# Mutational analysis of an antibody Fv against a DUF370 protein

The target was a DUF370 domain-containing protein from Marinitoga.

Target sequence: MAIINVTKNSFIIAERIHSIIPEKFSHFKRLKKEHRNTTSLVDLTYGKSVKSILFTDSGHMFLLAIPVNKIFEKIRRVNEQ

Starting Fv: VH: EVQLVESGAEVKKPGSSVKVSCKASGGTSVLYYTSWVRQAPGQGLEWMGRIALRSGGTRYAQKFQGRVTITADESTSTAYMELSSLRSEDTAVYYCARREITEEEFFREYWGQGTTVTVSS VL: QSALTQPASVSGSLGQSVTISCTGTSSDIGRYGLVSWYQQHPGKAPNLMIYDTYRPSGVSNRFSGSKSGNTASLTISGLQAEDEADYYCSSMSTDDFEVFGGGTKLTVL

In silico complex, binder last:
């Protein structure tokens, strides 16, 4: 089971990741509108620009300020251990 | 530009295992998913599982949990799917599909030609 | 059994439009809204036509996707003979990670 940090204080179990979408090909503004009053969409940007959206099989969608290539680098690094 | 070439057709007996390979050529991206999808004769597509990078997380469909193992060798750009305890119902064409993340497009998706696995006594 | 429901077959005449439906649940299409559509000709591997709002390079703009609630639709306008194929939808799912529809055979009359 591989665990990666997506912020200083937040982590994701890599096996739970369904997909990772770059901001420019995402519909994050529509997702924010549709999920305004739910806990399914979690904004982890802390005011920075959205760079990616991470979807999990638990039904959560995470707005991240880290680009997709860095997320995959984190996954690769953990599994090299 | 990327081609996925799968290993050749297999004829297997019930109770045995099969391991299908999927070699990627022409690609330069190291940021990718590889999925396995099968199709029984005259039937629809069935998702089996996937692996993110060689050493990324694996995920399997519940139907195949315990019988399928998906692995990858990044040095040879080859993914593998092994299905054990074969039954006649496992007779199908097995496809690999590779989704590569790119900066210029959202992603590119490539499919292998399919590997026919026939399970018979 | 398929988790996403598609009609077994649809038909349309050359030059007309057809729509193929794909109905899921609140744990897949209704939650994510990210539906992939694949075209498959006999003896060939599937080919990705649509992923949400994204159309891969080389896919005709005659293909478009839409979603309302738990149902996604693929619309093919200006039907051509080569559009005759099987069509599959797929979606992320909280229940089984990734699910496909049962497939729809499109016949061009």
């Amino acid at each position: 089971m591989a665990i990666i940090n997506v912020t200083k204080n937040s982590f994701i179990i890599a096996e739970r990741i369904h997909s990772i979408i770059p901001e420019k090909f995402s519909h994050f503004k529509r997702l924010k509108k549709e999920h305004r009053n739910t806990t399914s969409l979690v904004d982890l940007t802390y005011g920075k620009s959205v760079k990616s959206i991470l979807f999990t099989d638990s039904g959560h969608m995470f707005l991240l300020a880290i680009p997709v290539n860095k997320i995959f680098e984190k996954i690769r690094r953990v599994n090299e251990q | 530009e990327v081609q996925l070439v799968e290993s050749g057709a297999e004829v297997k007996k019930p109770g045995s295992s099969v391991k299908v390979s999927c070699k990627a050529s022409g690609g330069t991206s190291v940021l990718y998913y590889t999925s396995w999808v099968r199709q029984a004769p005259g039937q629809g597509l069935e998702w089996m599982g996937r692996i993110a990078l060689r050493s990324g997380g694996t995920r399997y469909a519940q139907k195949f949990q315990g019988r399928v193992t998906i692995t990858a060798d990044e040095s040879t750009s080859t993914a593998y799917m092994e299905l054990s305890s074969l039954r006649s119902e496992d007779t199908a064409v097995y496809y690999c599909a590779r989704r590569e993340i790119t900066e210029e497009e959202f992603f590119r998706e490539y499919w292998g030609q399919g590997t026919t696995v026939t399970v018979s006594s | 059994q398929s988790a996403l429901t598609q009609p077994a077959s649809v038909s349309g005449s050359l030059g007309q439009s057809v729509t193929i439906s794909c109905t899921g649940t609140s744990s897949d299409i209704g939650r994510y809204g990210l539906v992939s559509w694949y075209q498959q000709h006999p003896g060939k591997a599937p080919n990705l036509m649509i992923y949400d709002t994204y159309r891969p390079s080389g896919v005709s703009n005659r293909f478009s996707g839409s979603k309302s609630g738990n149902t996604a639709s693929l619309t093919i306008s200006g039907l051509q003979a080569e559009d005759e194929a099987d069509y599959y939808c797929s979606s992320m799912s909280t229940d089984d990670f990734e699910v496909f529809g049962g497939g729809t055979k499109l016949t061009v009359l």

All structures and outcomes described here were computational predictions, not laboratory measurements.

## The heavy-chain loops and their light-chain neighbours

The first variant was H:p.Tyr32Thr/H:p.Tyr33Phe/H:p.Arg50Tyr (H: and L: mark the antibody chains, unprefixed residues are the target's, and each chain is numbered sequentially). H:Tyr32 had no stable target contact, H:Tyr33 grazed Ile17 and His18, and H:Arg50 grazed Glu15 and Ile17. Computed binding went down relative to the starting design, which remained the baseline, or best design so far. No reliable pose emerged, and such faint original contacts did not explain the loss.

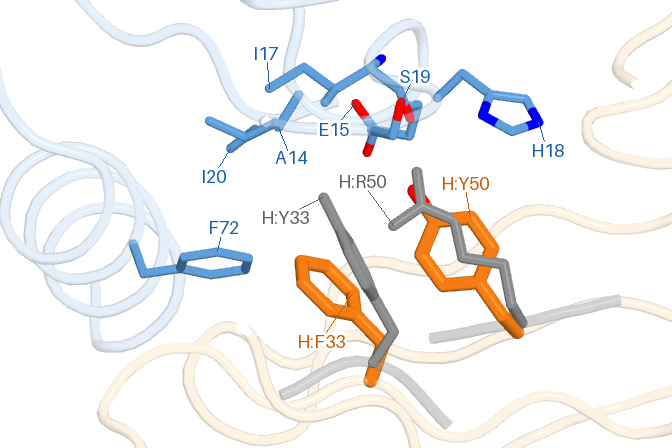
H:p.Arg50Tyr/H:p.Tyr33Phe overlaid on the baseline pose near Glu15, Ile17 and His18, with old side chains gray, new ones orange and target residues blue. Here and below, any dashes link polar atoms that lie close in one sampled model; only those that persist from model to model count as bonds in the text.

In H:p.Phe106Tyr/L:p.Arg31Tyr, the original phenylalanine lay against Ile21, Pro22 and Phe25, while the arginine hydrogen-bonded to Ser40 and the Gly59 backbone. Predicted binding was essentially unchanged, and the baseline stood. H:Tyr106 held no steady contact, whereas L:Tyr31 bonded to His35 and Ser40 and touched Met61. Light-chain gains may have offset a hydroxyl poorly suited to the nonpolar patch.

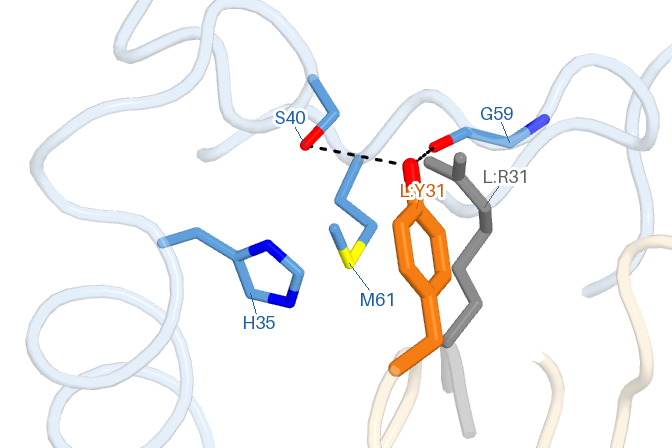
L:p.Arg31Tyr beside His35, Ser40, Gly59 and Met61.

H:p.Phe106Tyr/L:p.Met92Gln repeated the mutation at that patch and replaced a methionine resting on His18 and Phe55. The predicted effect was negative, and both were dropped. The antibody could not be placed confidently. A polar amide may have suited Phe55 poorly, or the tyrosine may have carried a cost that now went uncompensated.

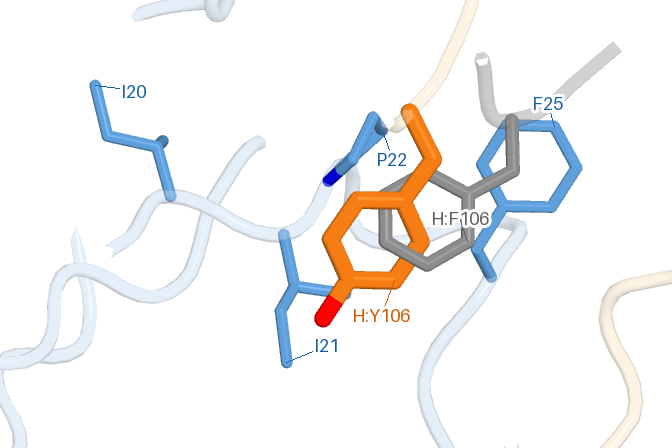
H:p.Phe106Tyr with Ile20, Ile21, Pro22 and Phe25.

H:p.Tyr33Phe/L:p.Tyr51Phe removed hydroxyls from two marginal contacts, H:Tyr33 near Ile17 and His18, and framework residue L:Tyr51 near Ser19 and Ile21. Computed binding stayed about level, so neither was adopted. H:Phe33 settled against His18 and L:Phe51 against Ile21, but H:Phe106 lost Phe25. The hydroxyls appeared dispensable in this background, with gains and losses roughly cancelling.

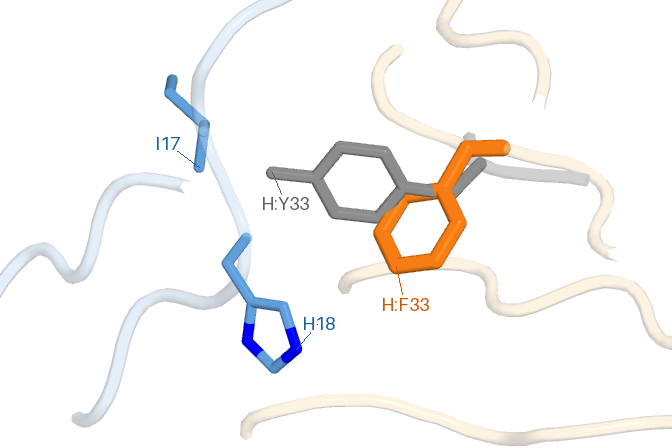
H:p.Tyr33Phe near Ile17 and His18, with the baseline antibody overlaid on the new pose.

H:p.Tyr33Ala/H:p.Gly57Asn/L:p.Gly33Asp truncated the same heavy-chain tyrosine and gave side chains to glycines that brushed Glu15 and Arg30, respectively. Predicted binding was greatly reduced, and the variant was discarded. Its pose was too uncertain to show any pairing of aspartate with Arg30. Losing the aromatic ring, or restricting loops that relied on glycine's flexibility, could have been responsible.

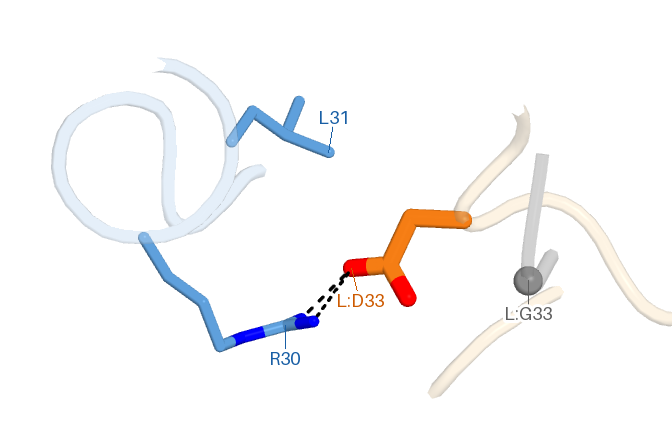
L:p.Gly33Asp near Arg30 and Leu31.

L:p.Arg31Tyr/L:p.Leu34Ala altered two CDR-L1 residues, the arginine at Ser40 and Gly59 and a leucine lying against His27 and Phe55. The pair was computed to be strongly unfavorable and was rejected. No dependable pose was obtained. Because L:Tyr31 had been tolerated in another pairing, suspicion fell on alanine, which offered Phe55 much less nonpolar surface.

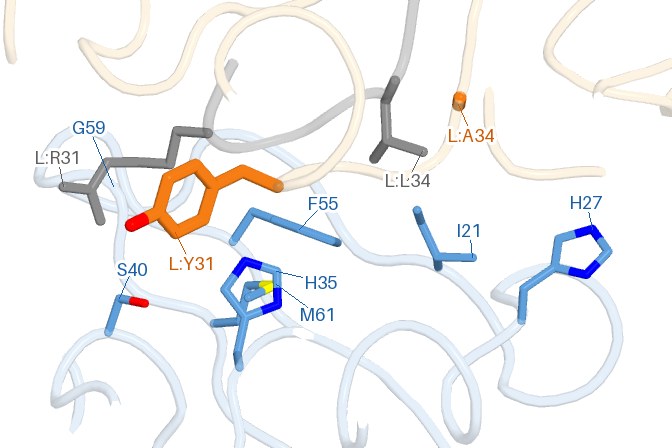
L:p.Arg31Tyr/L:p.Leu34Ala among His27, Ser40, Phe55 and Gly59.

H:p.Glu105Met/L:p.Glu98Thr removed two carboxylates, the first at the edge of Phe25 and the second hydrogen-bonded to His18. This variant was predicted to bind more weakly and was set aside. Its contacts could not be assigned, although threonine was plausibly too short to preserve the histidine bond.

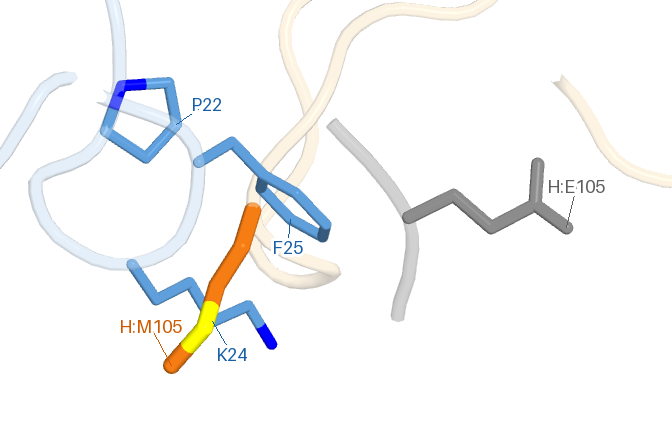
H:p.Glu105Met overlaid on the baseline pose beside Pro22, Lys24 and Phe25.

H:p.Leu31Tyr/H:p.Arg59Ile/H:p.Phe106Tyr involved all three heavy-chain loops. H:Leu31 touched Phe72, H:Arg59 formed a salt bridge with Asp57 despite the like-charged Arg16 nearby, and H:Phe106 covered Ile21, Pro22 and Phe25. Computed binding went down, leaving the baseline in place. The pose was unresolved. Isoleucine would have removed the salt bridge along with any repulsion, but its effect could not be separated from those of the tyrosines.

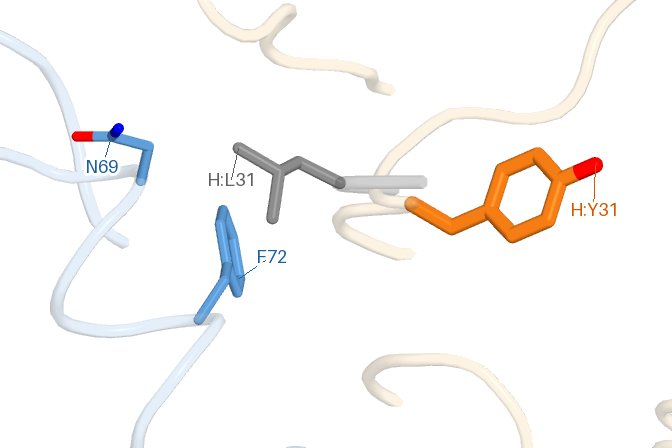
H:p.Leu31Tyr next to Asn69 and Phe72.

## The His18 strand, Phe72 and the CDR-L2 edge

H:p.Ile101Leu/L:p.Phe97Trp reshaped an aliphatic contact with Phe72 and enlarged a ring that lay against His18 and Asp57. Predicted binding was improved, and the variant became the baseline. Both residues kept their partners, while H:Leu101 added Ile20 and L:Trp97 added Ile17. Broader nonpolar coverage probably helped, although neither mutation was tested alone.

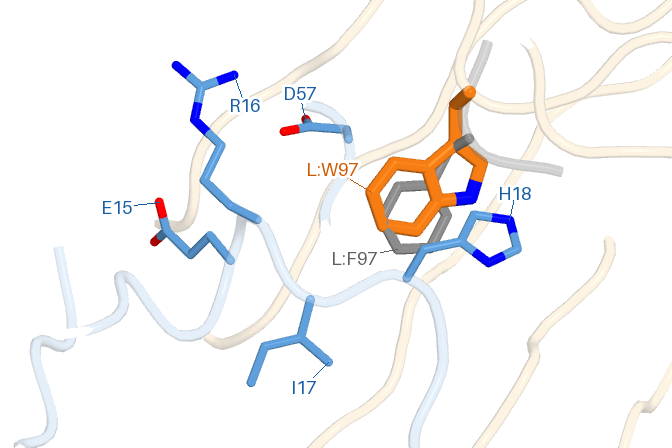
L:p.Phe97Trp with Ile17, His18 and Asp57.

H:p.Leu101Val/L:p.Asp52Met shortened the new leucine and replaced an aspartate that touched His27 and formed a salt bridge with Arg30. The predicted effect was negative, so the baseline was retained. In a shifted pose, H:Val101 kept Phe72 but not Ile20, L:Met52 lay against Ile21, and H:Arg50 lost a salt bridge to Asp57. Shorter reach and lost charge pairing were both plausible causes.

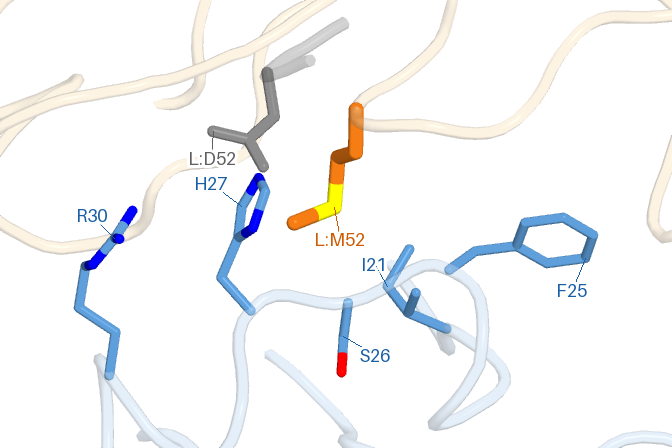
L:p.Asp52Met near Ile21, Phe25, His27 and Arg30.

L:p.Tyr54Asn/L:p.Thr94Val changed residues in CDR-L2 and CDR-L3 that had no persistent target contact. Computed binding went up, and both mutations joined the baseline. Neither new residue engaged the target. Elsewhere, L:Tyr32 gained Met61, while the losses included the L:Asp52 salt bridge and the contact of H:Leu101 with Ile20. These changes did not explain the gain, which may have reflected loop conformation.

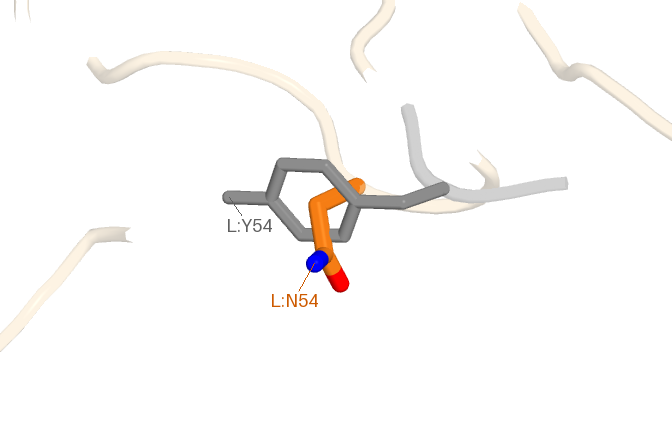
L:p.Tyr54Asn, with no target residue close enough to be drawn.

In H:p.Gly57Asp/L:p.Pro56Arg/L:p.Met92Leu, only the methionine had a steady partner beforehand, His18. The variant was predicted to bind more tightly, and all three mutations were carried forward. L:Leu92 touched both His18 and the target's Asp57, H:Asp57 lay against Glu15, and L:Arg56 made no lasting contact. Branched, nonpolar leucine may have fitted better than methionine or the earlier glutamine, but its contribution was not isolated. The meeting of two acids at Glu15 offered no obvious electrostatic benefit.

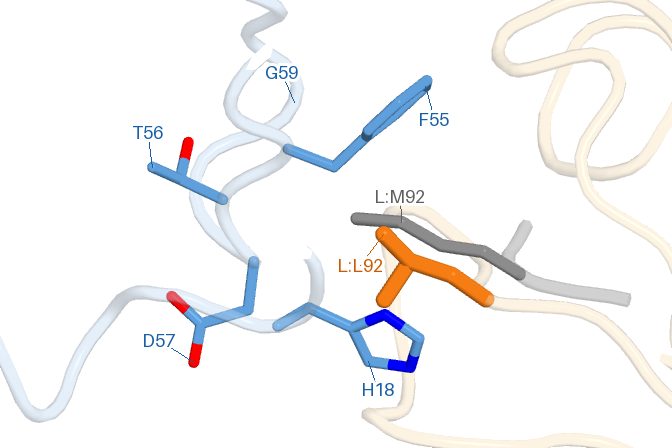
L:p.Met92Leu beside His18, Phe55 and Asp57.

## Around Phe55, Asp57 and the C-terminal helix

L:p.Arg31Val/L:p.Leu34Gln replaced an arginine now hydrogen-bonded to His35 and Gly59, together with the leucine on Phe55. Computed binding went down sharply, and the baseline held. L:Val31 only skimmed Gly59, although L:Gln34 reached Ile21 and Phe55. L:Tyr32 also lost Met61, and L:Trp97 lost its backbone bond to His18. Valine's side chain could not donate a hydrogen bond, and glutamine probably paid a price for burying its amide against nonpolar residues.

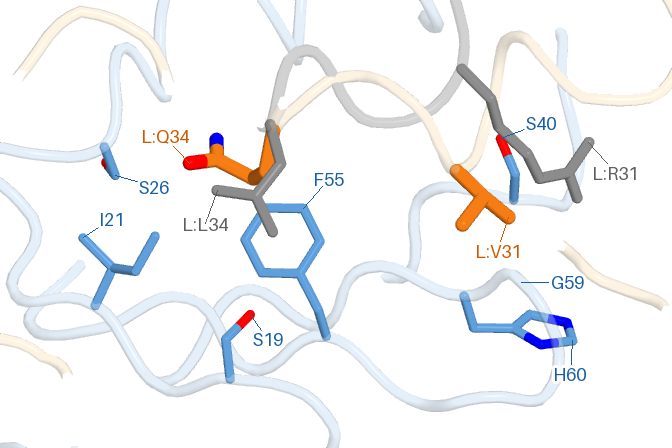
L:p.Arg31Val/L:p.Leu34Gln with Ile21, Ser40, Phe55 and Gly59.

H:p.Thr102Leu/L:p.Trp97Ser exchanged a threonine on the fringe of Val68 and Phe72, and the tryptophan covering His18 and Asp57. The predicted effect was strongly negative, and neither mutation was kept. No trustworthy pose remained. Loss of the indole was the likelier cause, since serine could replace little of its surface, though crowding by leucine was not excluded.

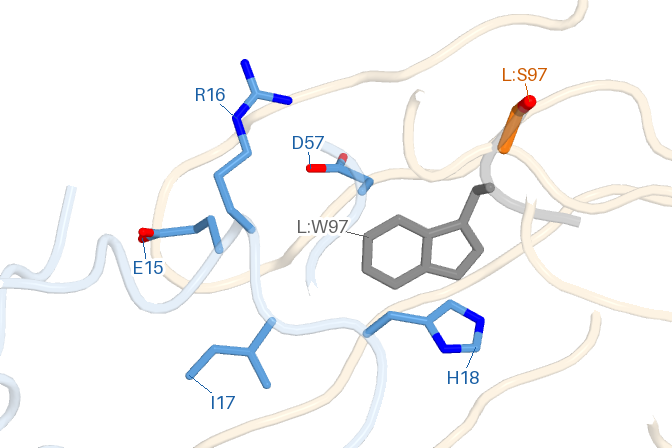
L:p.Trp97Ser overlaid on the baseline pose near Ile17, His18 and Asp57.

L:p.Tyr32Val/L:p.Leu34Thr shortened two residues that shared Phe55; the tyrosine also touched Met61 and bonded to the Gly59 backbone. Predicted binding was markedly reduced, and the variant was rejected. Both replacements made only glancing contacts, and the bonds from L:Arg31 to Gly59 and from L:Trp97 to His18 disappeared. The smaller side chains apparently failed to span the gap, loosening their neighbours as well.

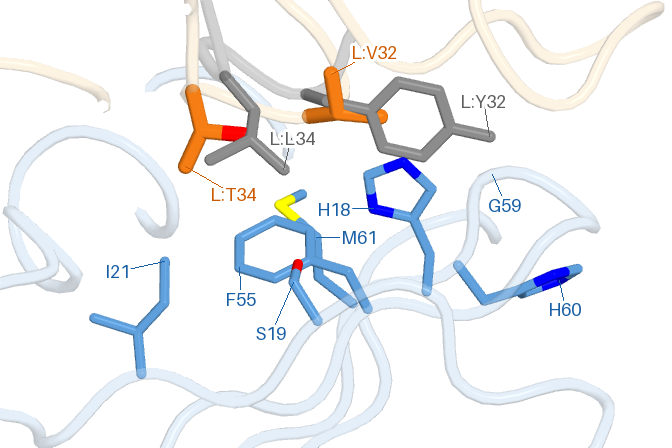
L:p.Tyr32Val/L:p.Leu34Thr among Ile21, Phe55, Gly59 and Met61.

L:p.Tyr51Phe/L:p.Trp97Phe removed a hydroxyl from the tyrosine now bonded to Ser19 and restored the starting ring at His18 and Asp57. The combination was computed to be highly unfavorable and was dropped. L:Phe51 rested on Ile21 without the Ser19 bond, and L:Phe97 kept its packing but lost the backbone bond to His18. H:Tyr33 and H:Ser55 lost hydrogen bonds too. Although both phenylalanines had been accommodated earlier, this baseline seemed to depend on a polar network that one or both disturbed.

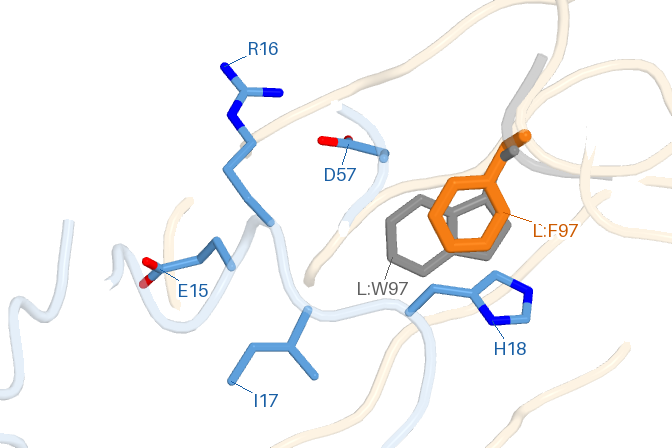
L:p.Trp97Phe beside Ile17, His18 and Asp57.

H:p.Val30Ser/L:p.Leu34Ala replaced a valine nestled against Phe72, Ile75 and Arg76, with its backbone bonded to Asn79, and again truncated the leucine on Phe55. The variant was predicted to bind far more weakly and was not retained. The pose moved, leaving H:Ser30 just within reach of Asn79 and L:Ala34 grazing Ser19 and Ile21, while H:Phe106 traded Ile21 for Phe72. Removing nonpolar support from both chains probably allowed the antibody to slide.

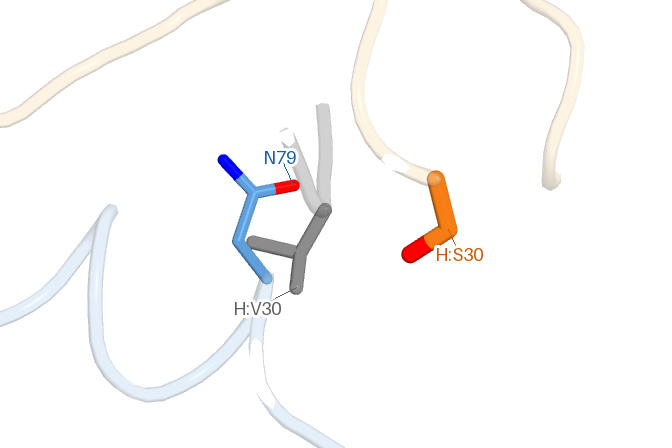
H:p.Val30Ser near Asn79, with the baseline antibody overlaid on the new pose.

## The interface as a whole

The best design was the twelfth variant, which had accumulated H:p.Gly57Asp/H:p.Ile101Leu/L:p.Tyr54Asn/L:p.Pro56Arg/L:p.Met92Leu/L:p.Thr94Val/L:p.Phe97Trp. It was predicted to bind far more tightly than the starting Fv, with a confidently modelled interface.

Final Fv: VH: EVQLVESGAEVKKPGSSVKVSCKASGGTSVLYYTSWVRQAPGQGLEWMGRIALRSGDTRYAQKFQGRVTITADESTSTAYMELSSLRSEDTAVYYCARRELTEEEFFREYWGQGTTVTVSS VL: QSALTQPASVSGSLGQSVTISCTGTSSDIGRYGLVSWYQQHPGKAPNLMIYDTNRRSGVSNRFSGSKSGNTASLTISGLQAEDEADYYCSSLSVDDWEVFGGGTKLTVL

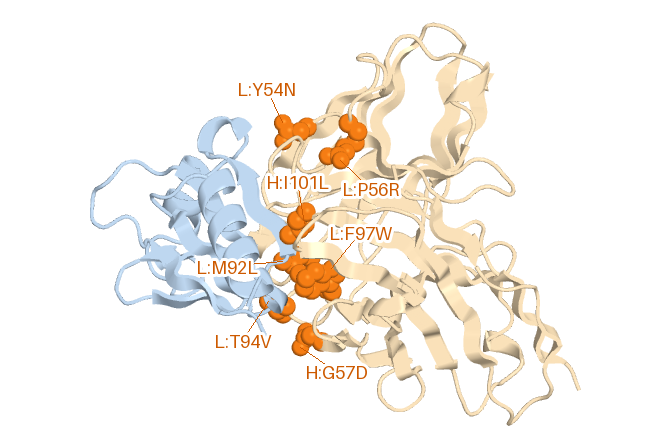
The final complex, with the target pale blue, the antibody pale orange and side chains that differ from the start as orange spheres.

Because mutations always came in groups, preferences at single positions remained inferences. The predictions favored large hydrophobic side chains on the target's strands: L:Trp97 and L:Leu92 over His18 and Asp57, and L:Tyr32 and L:Leu34 around Phe55. On the heavy chain, they favored aliphatic H:Val30 and H:Leu101 against the Phe72 helix, with aromatic H:Phe106 over Ile21, Pro22 and Phe25.

The preferred model surrounded this packing with polar contacts: L:Arg31 and L:Tyr32 to the Gly59 backbone, L:Tyr51 to Ser19, H:Tyr33 to the backbones of Ala14 and Ile17, H:Ser55 to Glu15, and H:Arg59 to Asp57. The predictions argued most consistently against small or polar replacements for L:Leu34 and against shrinking L:Trp97, and also disfavored variants that cut back L:Tyr32, H:Tyr33 or H:Val30. Overall, they favored modestly extending existing hydrophobic contacts while preserving the hydrogen bonds around them.